Stepwise redesign of an antibody Fv against the phenylacetate-CoA oxygenase subunit PaaJ

The target was the phenylacetate-CoA oxygenase subunit PaaJ from Actinomycetes, which may be one domain of the full protein.

Target sequence: MVNALYDVVAAVKDPELPVITIAELGVLRGVSTQDGHVTVTITPTYSGCPAMDAIKSDIERALAKVGHTDVEVVTKLSPAWSTDMISESGRAALAKSGIAPPSAHDPACPQCASSKVMQISRYASTPCQSLWKCHGCAEPFNAVKTI

Starting antibody, heavy (HC) and light (LC) variable domains, each numbered sequentially: VH: EVQLQESGPSLVKPSQTLSLTCSVTGDSITHTEWSWIRKFPGNKLEYMGYIAINGGTYYHPSLKSRISITRDTSKNQHYLQLSSVTTEDTATYYCANNNLDYWGEGTLVTVSA VL: DIVLTQSPATLSVTPGDSVSLSCRASQSVDNYLHWYQQKSHESPRLLIKYASRSASGIPSRFSGSGSGTDFTLSINSVETEDFGMYFCQQNLVDPYTFGGGTKLEIK

Predicted starting complex, target first:
Amino acid sequence: MVNALYDVVAAVKDPELPVITIAELGVLRGVSTQDGHVTVTITPTYSGCPAMDAIKSDIERALAKVGHTDVEVVTKLSPAWSTDMISESGRAALAKSGIAPPSAHDPACPQCASSKVMQISRYASTPCQSLWKCHGCAEPFNAVKTI
Amino acid sequence: EVQLQESGPSLVKPSQTLSLTCSVTGDSITHTEWSWIRKFPGNKLEYMGYIAINGGTYYHPSLKSRISITRDTSKNQHYLQLSSVTTEDTATYYCANNNLDYWGEGTLVTVSA
Amino acid sequence: DIVLTQSPATLSVTPGDSVSLSCRASQSVDNYLHWYQQKSHESPRLLIKYASRSASGIPSRFSGSGSGTDFTLSINSVETEDFGMYFCQQNLVDPYTFGGGTKLEIK
Repeated sequence: MVNALYDVVAAVKDPELPVITIAELGVLRGVSTQDGHVTVTITPTYSGCPAMDAIKSDIERALAKVGHTDVEVVTKLSPAWSTDMISESGRAALAKSGIAPPSAHDPACPQCASSKVMQISRYASTPCQSLWKCHGCAEPFNAVKTI
Repeated sequence: EVQLQESGPSLVKPSQTLSLTCSVTGDSITHTEWSWIRKFPGNKLEYMGYIAINGGTYYHPSLKSRISITRDTSKNQHYLQLSSVTTEDTATYYCANNNLDYWGEGTLVTVSA
Repeated sequence: DIVLTQSPATLSVTPGDSVSLSCRASQSVDNYLHWYQQKSHESPRLLIKYASRSASGIPSRFSGSGSGTDFTLSINSVETEDFGMYFCQQNLVDPYTFGGGTKLEIK
């Protein structure tokens, strides 16, 4: 029972990075059940993240589909999320979709693995991503910022 | 129903390592974060640290040099080790879940020569 | 570290009285303030989470209020099983801290 609920919640996608689940992103901090009451603990990736309301709604919807409506989604702010919380499978999912996973240094191109890259903008489609150009294959790409 | 039970020696000598086990039944320890808390004589509570879903740990800064929280997912147990203990480490030790809404029964550990 | 100061240290009451327990934080903890009850020889029991939300299975006579730095736990019509220790706890800022406790005892 409880293992199945964890798997349901863990499969919810991040609305800003829909190629990755909230578990892979490190946003999911826990799922617990007490007397039929389900508590899901999540953490935002940055301060003021509007996606948290969407994630909460998606979690509630996913659990309702499997018969659980007594659900509380709580936000844990400490410790603060960091890119180190992204799982190996999450990093692979980002790279497969053409988004460079976070790196301590300049990202490698997700298409050709070249390290010859240049940042075009500090901000891409979301505040958590930056825009780069690969000089190896001439393709632009987004990268997740390290924090 | 999730149940937590602490176990380990009730008496530890100064300078030794205090080692405790939290056994969890009713859920996988990989589904949430697990905490250690202690209560000193005089009813003072101290949050000691936790182990996260990914196995990463957080420790109270005053304990960082002496504390280790680990887990064995195949046994569904997590562990507290506190090295170089003194009589000031005498307390009742509790394990709990991430939101501190589920606590074990606690185990008194006395540090005495 | 965020210091949580609970007052009074001891509160002596007769069953049926209504009481309020105070917790003051040394800096804002927003609503990341939680209340626990601990009776003799028992583990702490979560009563109120996030300043004002009742935990599962908690009698309605317990309620919480406040935000930021000043928080109150109210017990309407104290019952004999309510006597014991009450702690506030914050989990906004590492390290998480507890208050020093209020003992609720029979007059």

The structures and the outcomes reported here all come from computer models, and no experiment has yet tested any of them.

The first step combined two light-chain edits, Y50I in CDR-L2 and D94G in CDR-L3. In the starting design, LC Y50 packed against target V74, and LC D94 hydrogen-bonded to target S78. The double mutant scored far below the starting design, which remained the current lead. The model no longer placed the antibody reliably on this site, so no new contacts could be read. Glycine has no side chain with which to replace the aspartate's hydrogen bond, and isoleucine lacks the tyrosine's aromatic ring; either change may have contributed, and the pair does not separate them.

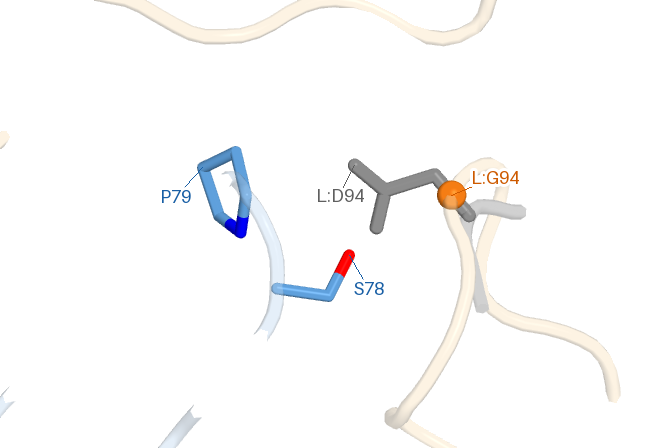
Close-up of LC D94G with target residues S78 and P79; the old side chain is gray, the new one orange and the target blue. In every panel, a dashed line is a polar contact in that particular model; the text counts only contacts that most of the models share.

The next step paired HC Y102R in CDR-H3 with LC R53W in CDR-L2. HC Y102 had packed on target Q34, while LC R53 had formed a salt bridge with target E72. This pair is expected to reduce affinity severely, and the lead was unchanged. Again the model offered no dependable placement. Tryptophan carries no charge to pair with E72, which is a plausible part of the loss, though the share due to Y102R cannot be told apart.

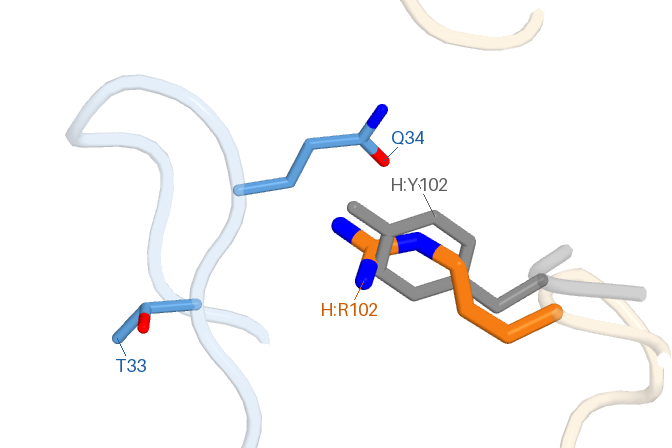
Close-up of HC Y102R with target residues T33 and Q34.

HC Y102R was then tried with a different partner, H31F in CDR-H1. HC H31 was a busy residue: it hydrogen-bonded to target N3, packed on N3 and Y6, and made a backbone-to-backbone hydrogen bond with V31. The modelled interaction became much weaker, and the starting design was kept. The predicted complex lost its definition, leaving no contacts to compare. Phenylalanine keeps an aromatic ring but cannot make histidine's side-chain hydrogen bonds, which may have mattered here; the blame remains shared with Y102R.

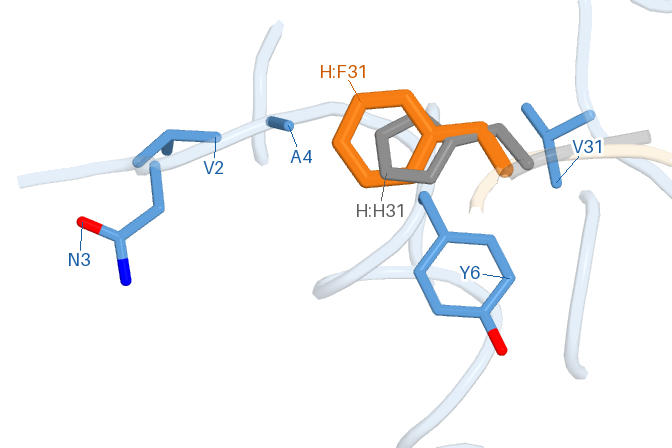
Close-up of HC H31F with target residues V2, N3, A4, Y6 and V31.

Two CDR-H3 edits followed together, HC N99R and HC Y102W. HC N99 had hydrogen-bonded to target T41, and HC Y102 again started from its packing on Q34. The result scored far below the current lead, so neither edit was carried forward. Here too the model could not settle on a binding arrangement. Arginine is larger than asparagine and charged, and tryptophan is bulkier than tyrosine and lacks its hydroxyl. A crowded or disturbed loop is one possible explanation, but the two effects are not resolved.

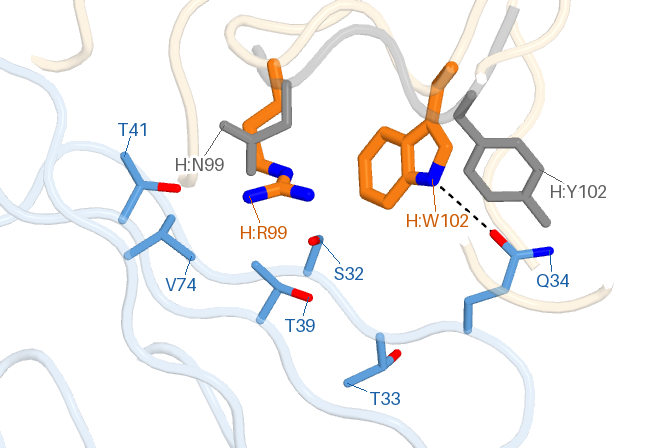
Close-up of HC N99R and HC Y102W with target residues S32, T33, Q34, T39, T41 and V74.

A single edit came next: LC Y32W in CDR-L1. The tyrosine's side chain had hydrogen-bonded to the backbone of target T75, and its ring had packed on T75 and L77. The substitution is expected to reduce affinity by a large margin, and the lead stood. The antibody's position on the target became uncertain in the model. Because this edit was made alone, the loss can be assigned to it. Tryptophan is aromatic too, so the likelier reasons are its greater bulk and the missing tyrosine hydroxyl.

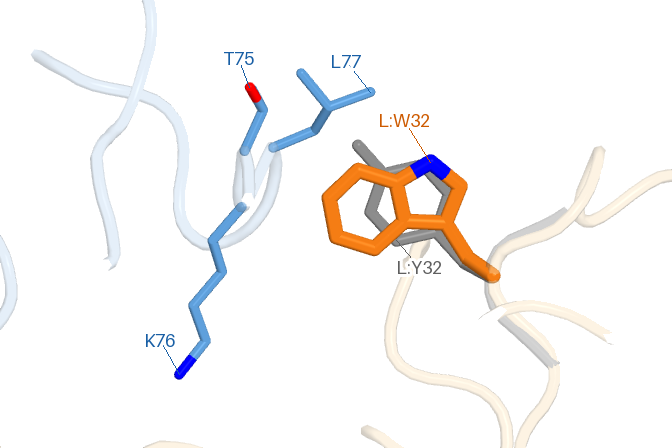
Close-up of LC Y32W with target residues T75, K76 and L77.

The following step made a conservative change, LC K49R, at a framework position beside CDR-L2. The lysine had formed a salt bridge with target E72. Despite the matching charge, the variant scored below the current lead and was not kept. LC R49 still paired with E72, and LC Y50 gained a hydrogen bond to the backbone of T75. However, LC Y32 lost both its hydrogen bond and its packing at T75. The disturbance of that tyrosine probably outweighed the gain, since the salt bridge itself survived.

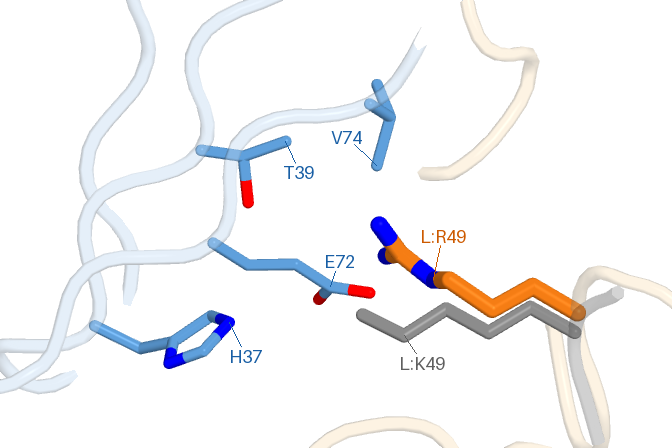
Close-up of LC K49R with target residues H37, T39, E72 and V74.

HC D27T in CDR-H1 and LC L92W in CDR-L3 were tested as a pair. HC D27 had packed on target V2, and LC L92 on target L77. The modelled interaction got weaker, and the lead did not change. HC T27 made only glancing contact with V2 and N3, whereas LC W92 still packed on L77. The visible loss was therefore at HC 27, perhaps because the smaller threonine covers less surface, but a cost from the bulky tryptophan cannot be excluded.

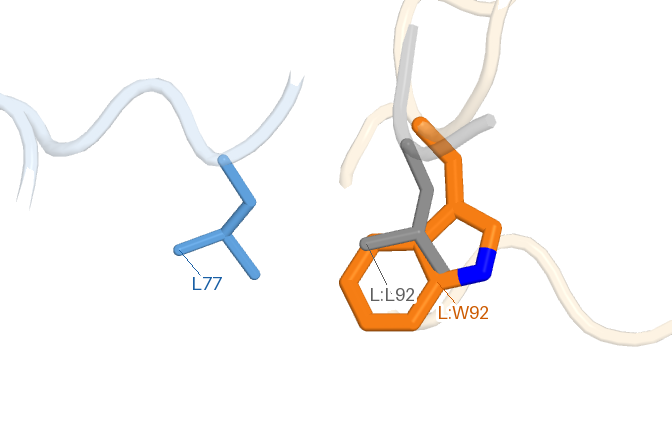
Close-up of LC L92W with target residue L77.

LC D30E, in CDR-L1, lengthened an acidic side chain that had no lasting contact with the target. Predicted affinity was essentially unchanged, and the existing lead was retained. The glutamate found no partner either, although nearby LC Y32 lost its packing on target T75. With the same charge and no contact before or after, a neutral result is unsurprising at this position.

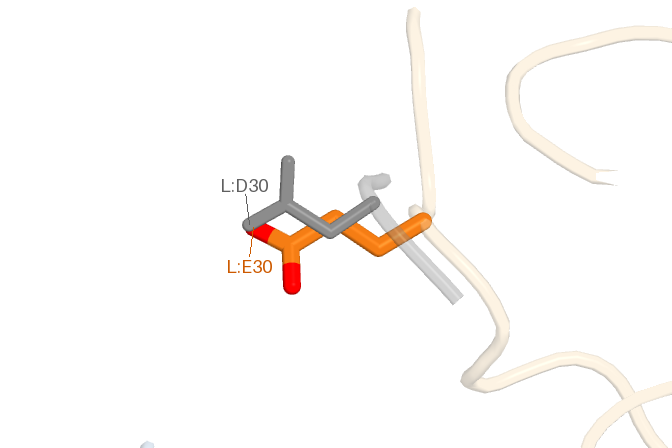
Close-up of LC D30E, with no target residue close enough to be drawn.

In CDR-H1, HC T30V replaced a polar side chain with a nonpolar one of similar size. HC T30 had only grazed target Y6. The variant scored level with the current lead, giving no reason to replace it. HC V30 made the same slight contact with Y6, so the polarity of this side chain seems to matter little at the edge of the interface.

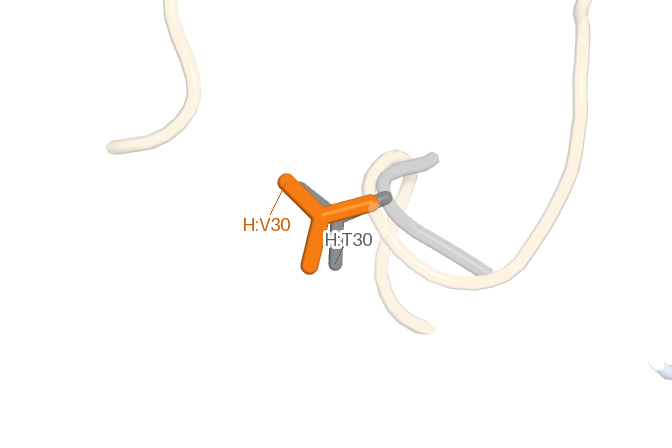
Close-up of HC T30V, with no target residue close enough to be drawn.

Two heavy-chain edits were then combined: Y58V in CDR-H2 and N98L in CDR-H3. HC Y58 had made no steady contact with the target, while HC N98 had hydrogen-bonded to target T41. Together they are expected to enhance affinity, and both were carried forward in a new lead. HC L98 gave up the hydrogen bond but packed across R29, T41 and K76; HC V58 lightly touched P79. Leucine's nonpolar side chain probably suits the carbon-rich parts of those longer target side chains. The contacts point mainly to N98L, but the pair does not prove which edit helped.

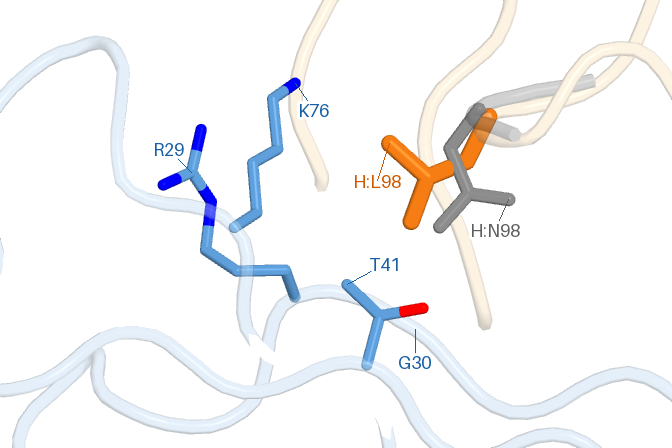
Close-up of HC N98L with target residues R29, G30, T41 and K76.

On this new lead, LC N91D introduced a negative charge in CDR-L3, where the asparagine had made no steady contact. The modelled interaction was neither clearly stronger nor weaker, and the edit was dropped. LC D91 did form a salt bridge with target K76, but HC E33 lost its own salt bridge with the same lysine. One ionic contact seems to have been exchanged for another, which would fit the lack of net change.

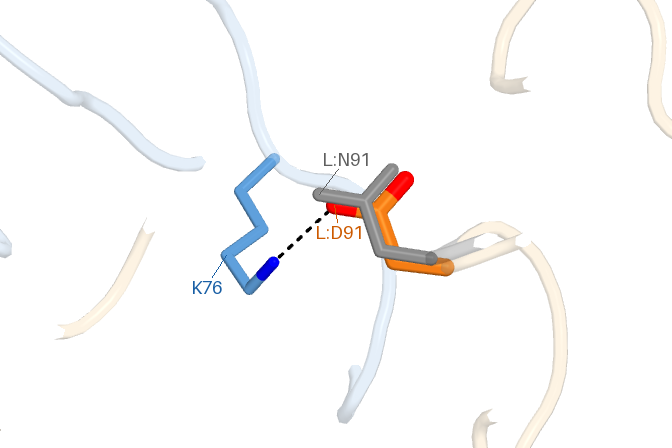
Close-up of LC N91D with target residue K76.

HC A52L enlarged a small CDR-H2 residue that had not been in steady contact with the target. This single edit scored above the current lead and became part of the next one. HC L52 packed on target P79, HC V58 now packed there as well, and HC Y50 gained a hydrogen bond to the backbone of S78. HC Y102 lost a hydrogen bond to the backbone of Q34, evidently a tolerable cost. The extra nonpolar surface against proline is the likely source of the gain.

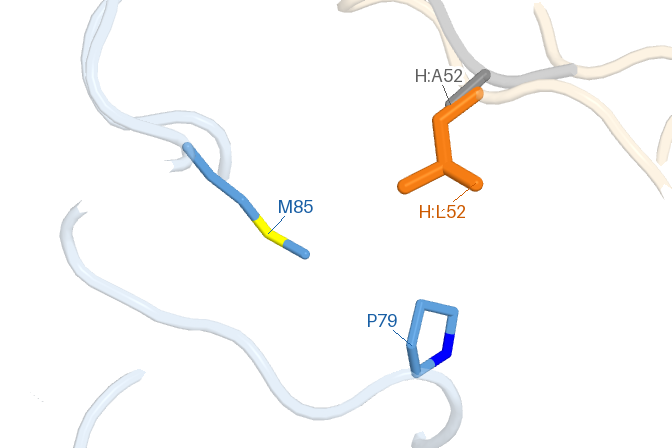
Close-up of HC A52L with target residues P79 and M85.

With L52 in place, HC I53F in CDR-H2 was joined to HC L98P in CDR-H3. HC I53 had packed on target R29, and HC L98 on R29, T41 and K76. Predicted affinity stayed about the same, so the lead was not altered. HC F53 reached G26, R29 and M85, but HC P98 had no steady contact. HC E33 lost its packing and salt bridge at R29, and HC N99 its hydrogen bond to T41, while HC L100 and HC Y102 gained packing on T39 and S32. Gains and losses seem to have roughly balanced.

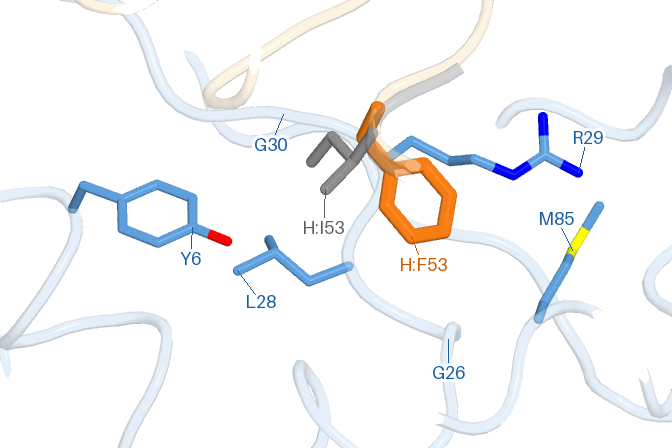
Close-up of HC I53F with target residues Y6, G26, L28, R29, G30 and M85.

HC Y50V and HC L52Y moved the tyrosine within CDR-H2. In the lead, HC Y50 hydrogen-bonded to the backbone of target S78 and packed on P79, where HC L52 also packed. The exchange is expected to reduce affinity, and both edits were discarded. HC Y52 packed on P79 and M85, but HC V50 merely skimmed P79 and could not replace the tyrosine's hydrogen bond. LC Y96 also lost its packing on K76. The lost polar contact at position 50 is a reasonable explanation, though L52Y may have contributed.

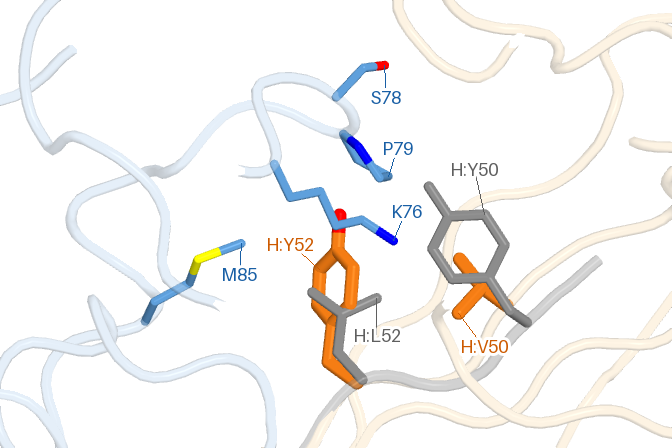
Close-up of HC L52Y and HC Y50V with target residues K76, S78, P79 and M85.

HC G26Y added a large aromatic side chain at the start of CDR-H1, where the glycine had just brushed target V2. The variant scored on a par with the current lead, which was kept. HC Y26 made only slight contact with M1. Nearby, HC E1 packed on Q34 and hydrogen-bonded to the backbone of D35, but its negative charge also sat close to that of D35. This mixture may explain why the added bulk brought no clear benefit.

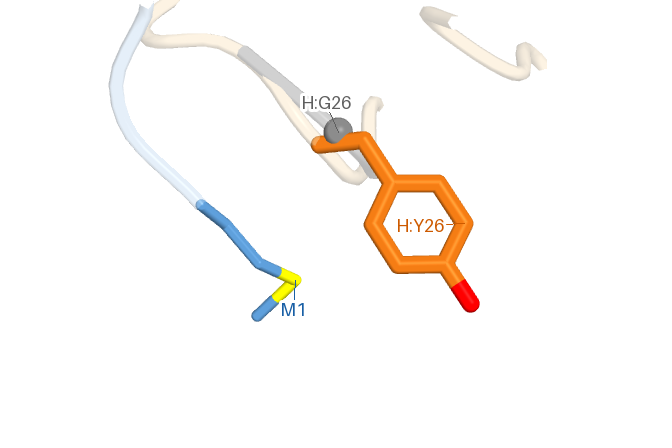
Close-up of HC G26Y with target residue M1.

The best design overall was the lead carrying HC Y58V, N98L and A52L, which scored far above the starting antibody and had a confidently modelled interface.

Sequence of the best design: VH: EVQLQESGPSLVKPSQTLSLTCSVTGDSITHTEWSWIRKFPGNKLEYMGYILINGGTVYHPSLKSRISITRDTSKNQHYLQLSSVTTEDTATYYCANLNLDYWGEGTLVTVSA VL: DIVLTQSPATLSVTPGDSVSLSCRASQSVDNYLHWYQQKSHESPRLLIKYASRSASGIPSRFSGSGSGTDFTLSINSVETEDFGMYFCQQNLVDPYTFGGGTKLEIK

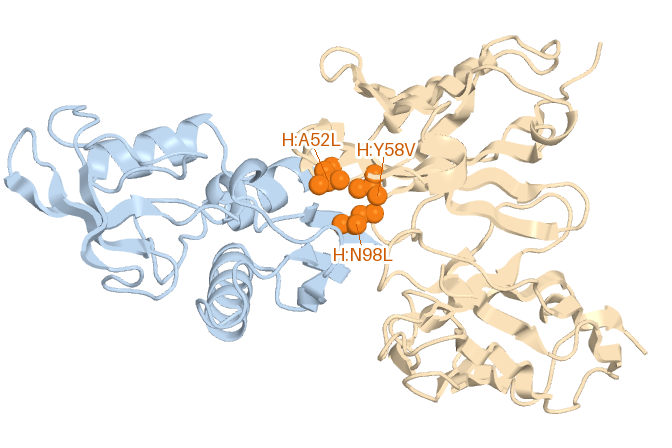
The whole final complex, with the target pale blue, the binder pale orange and the side chains that differ from the start shown as orange spheres.

Taken together, the predictions favor a binder that presents nonpolar side chains to target P79 and to the R29, T41 and K76 patch. Leucine at HC 52 has the clearest support, having helped alone. Leucine at HC 98 and valine at HC 58 improved the design together, but the neutral result with proline at HC 98, made alongside I53F, leaves the value of L98 less certain. Around these, the predictions favor keeping tyrosine at LC 32, where tryptophan alone was very costly, and lysine at LC 49, where even arginine was worse. They also favor tyrosine at HC 50 and HC 102, histidine at HC 31, and a positive charge at LC 53 facing E72, although these were changed only in combinations. Edits that swap one contact for another, as at LC 91, or that add bulk at the rim, as at HC 26, offered little. What to avoid is disturbing the hydrogen-bonding tyrosines or removing the positive charge opposite E72.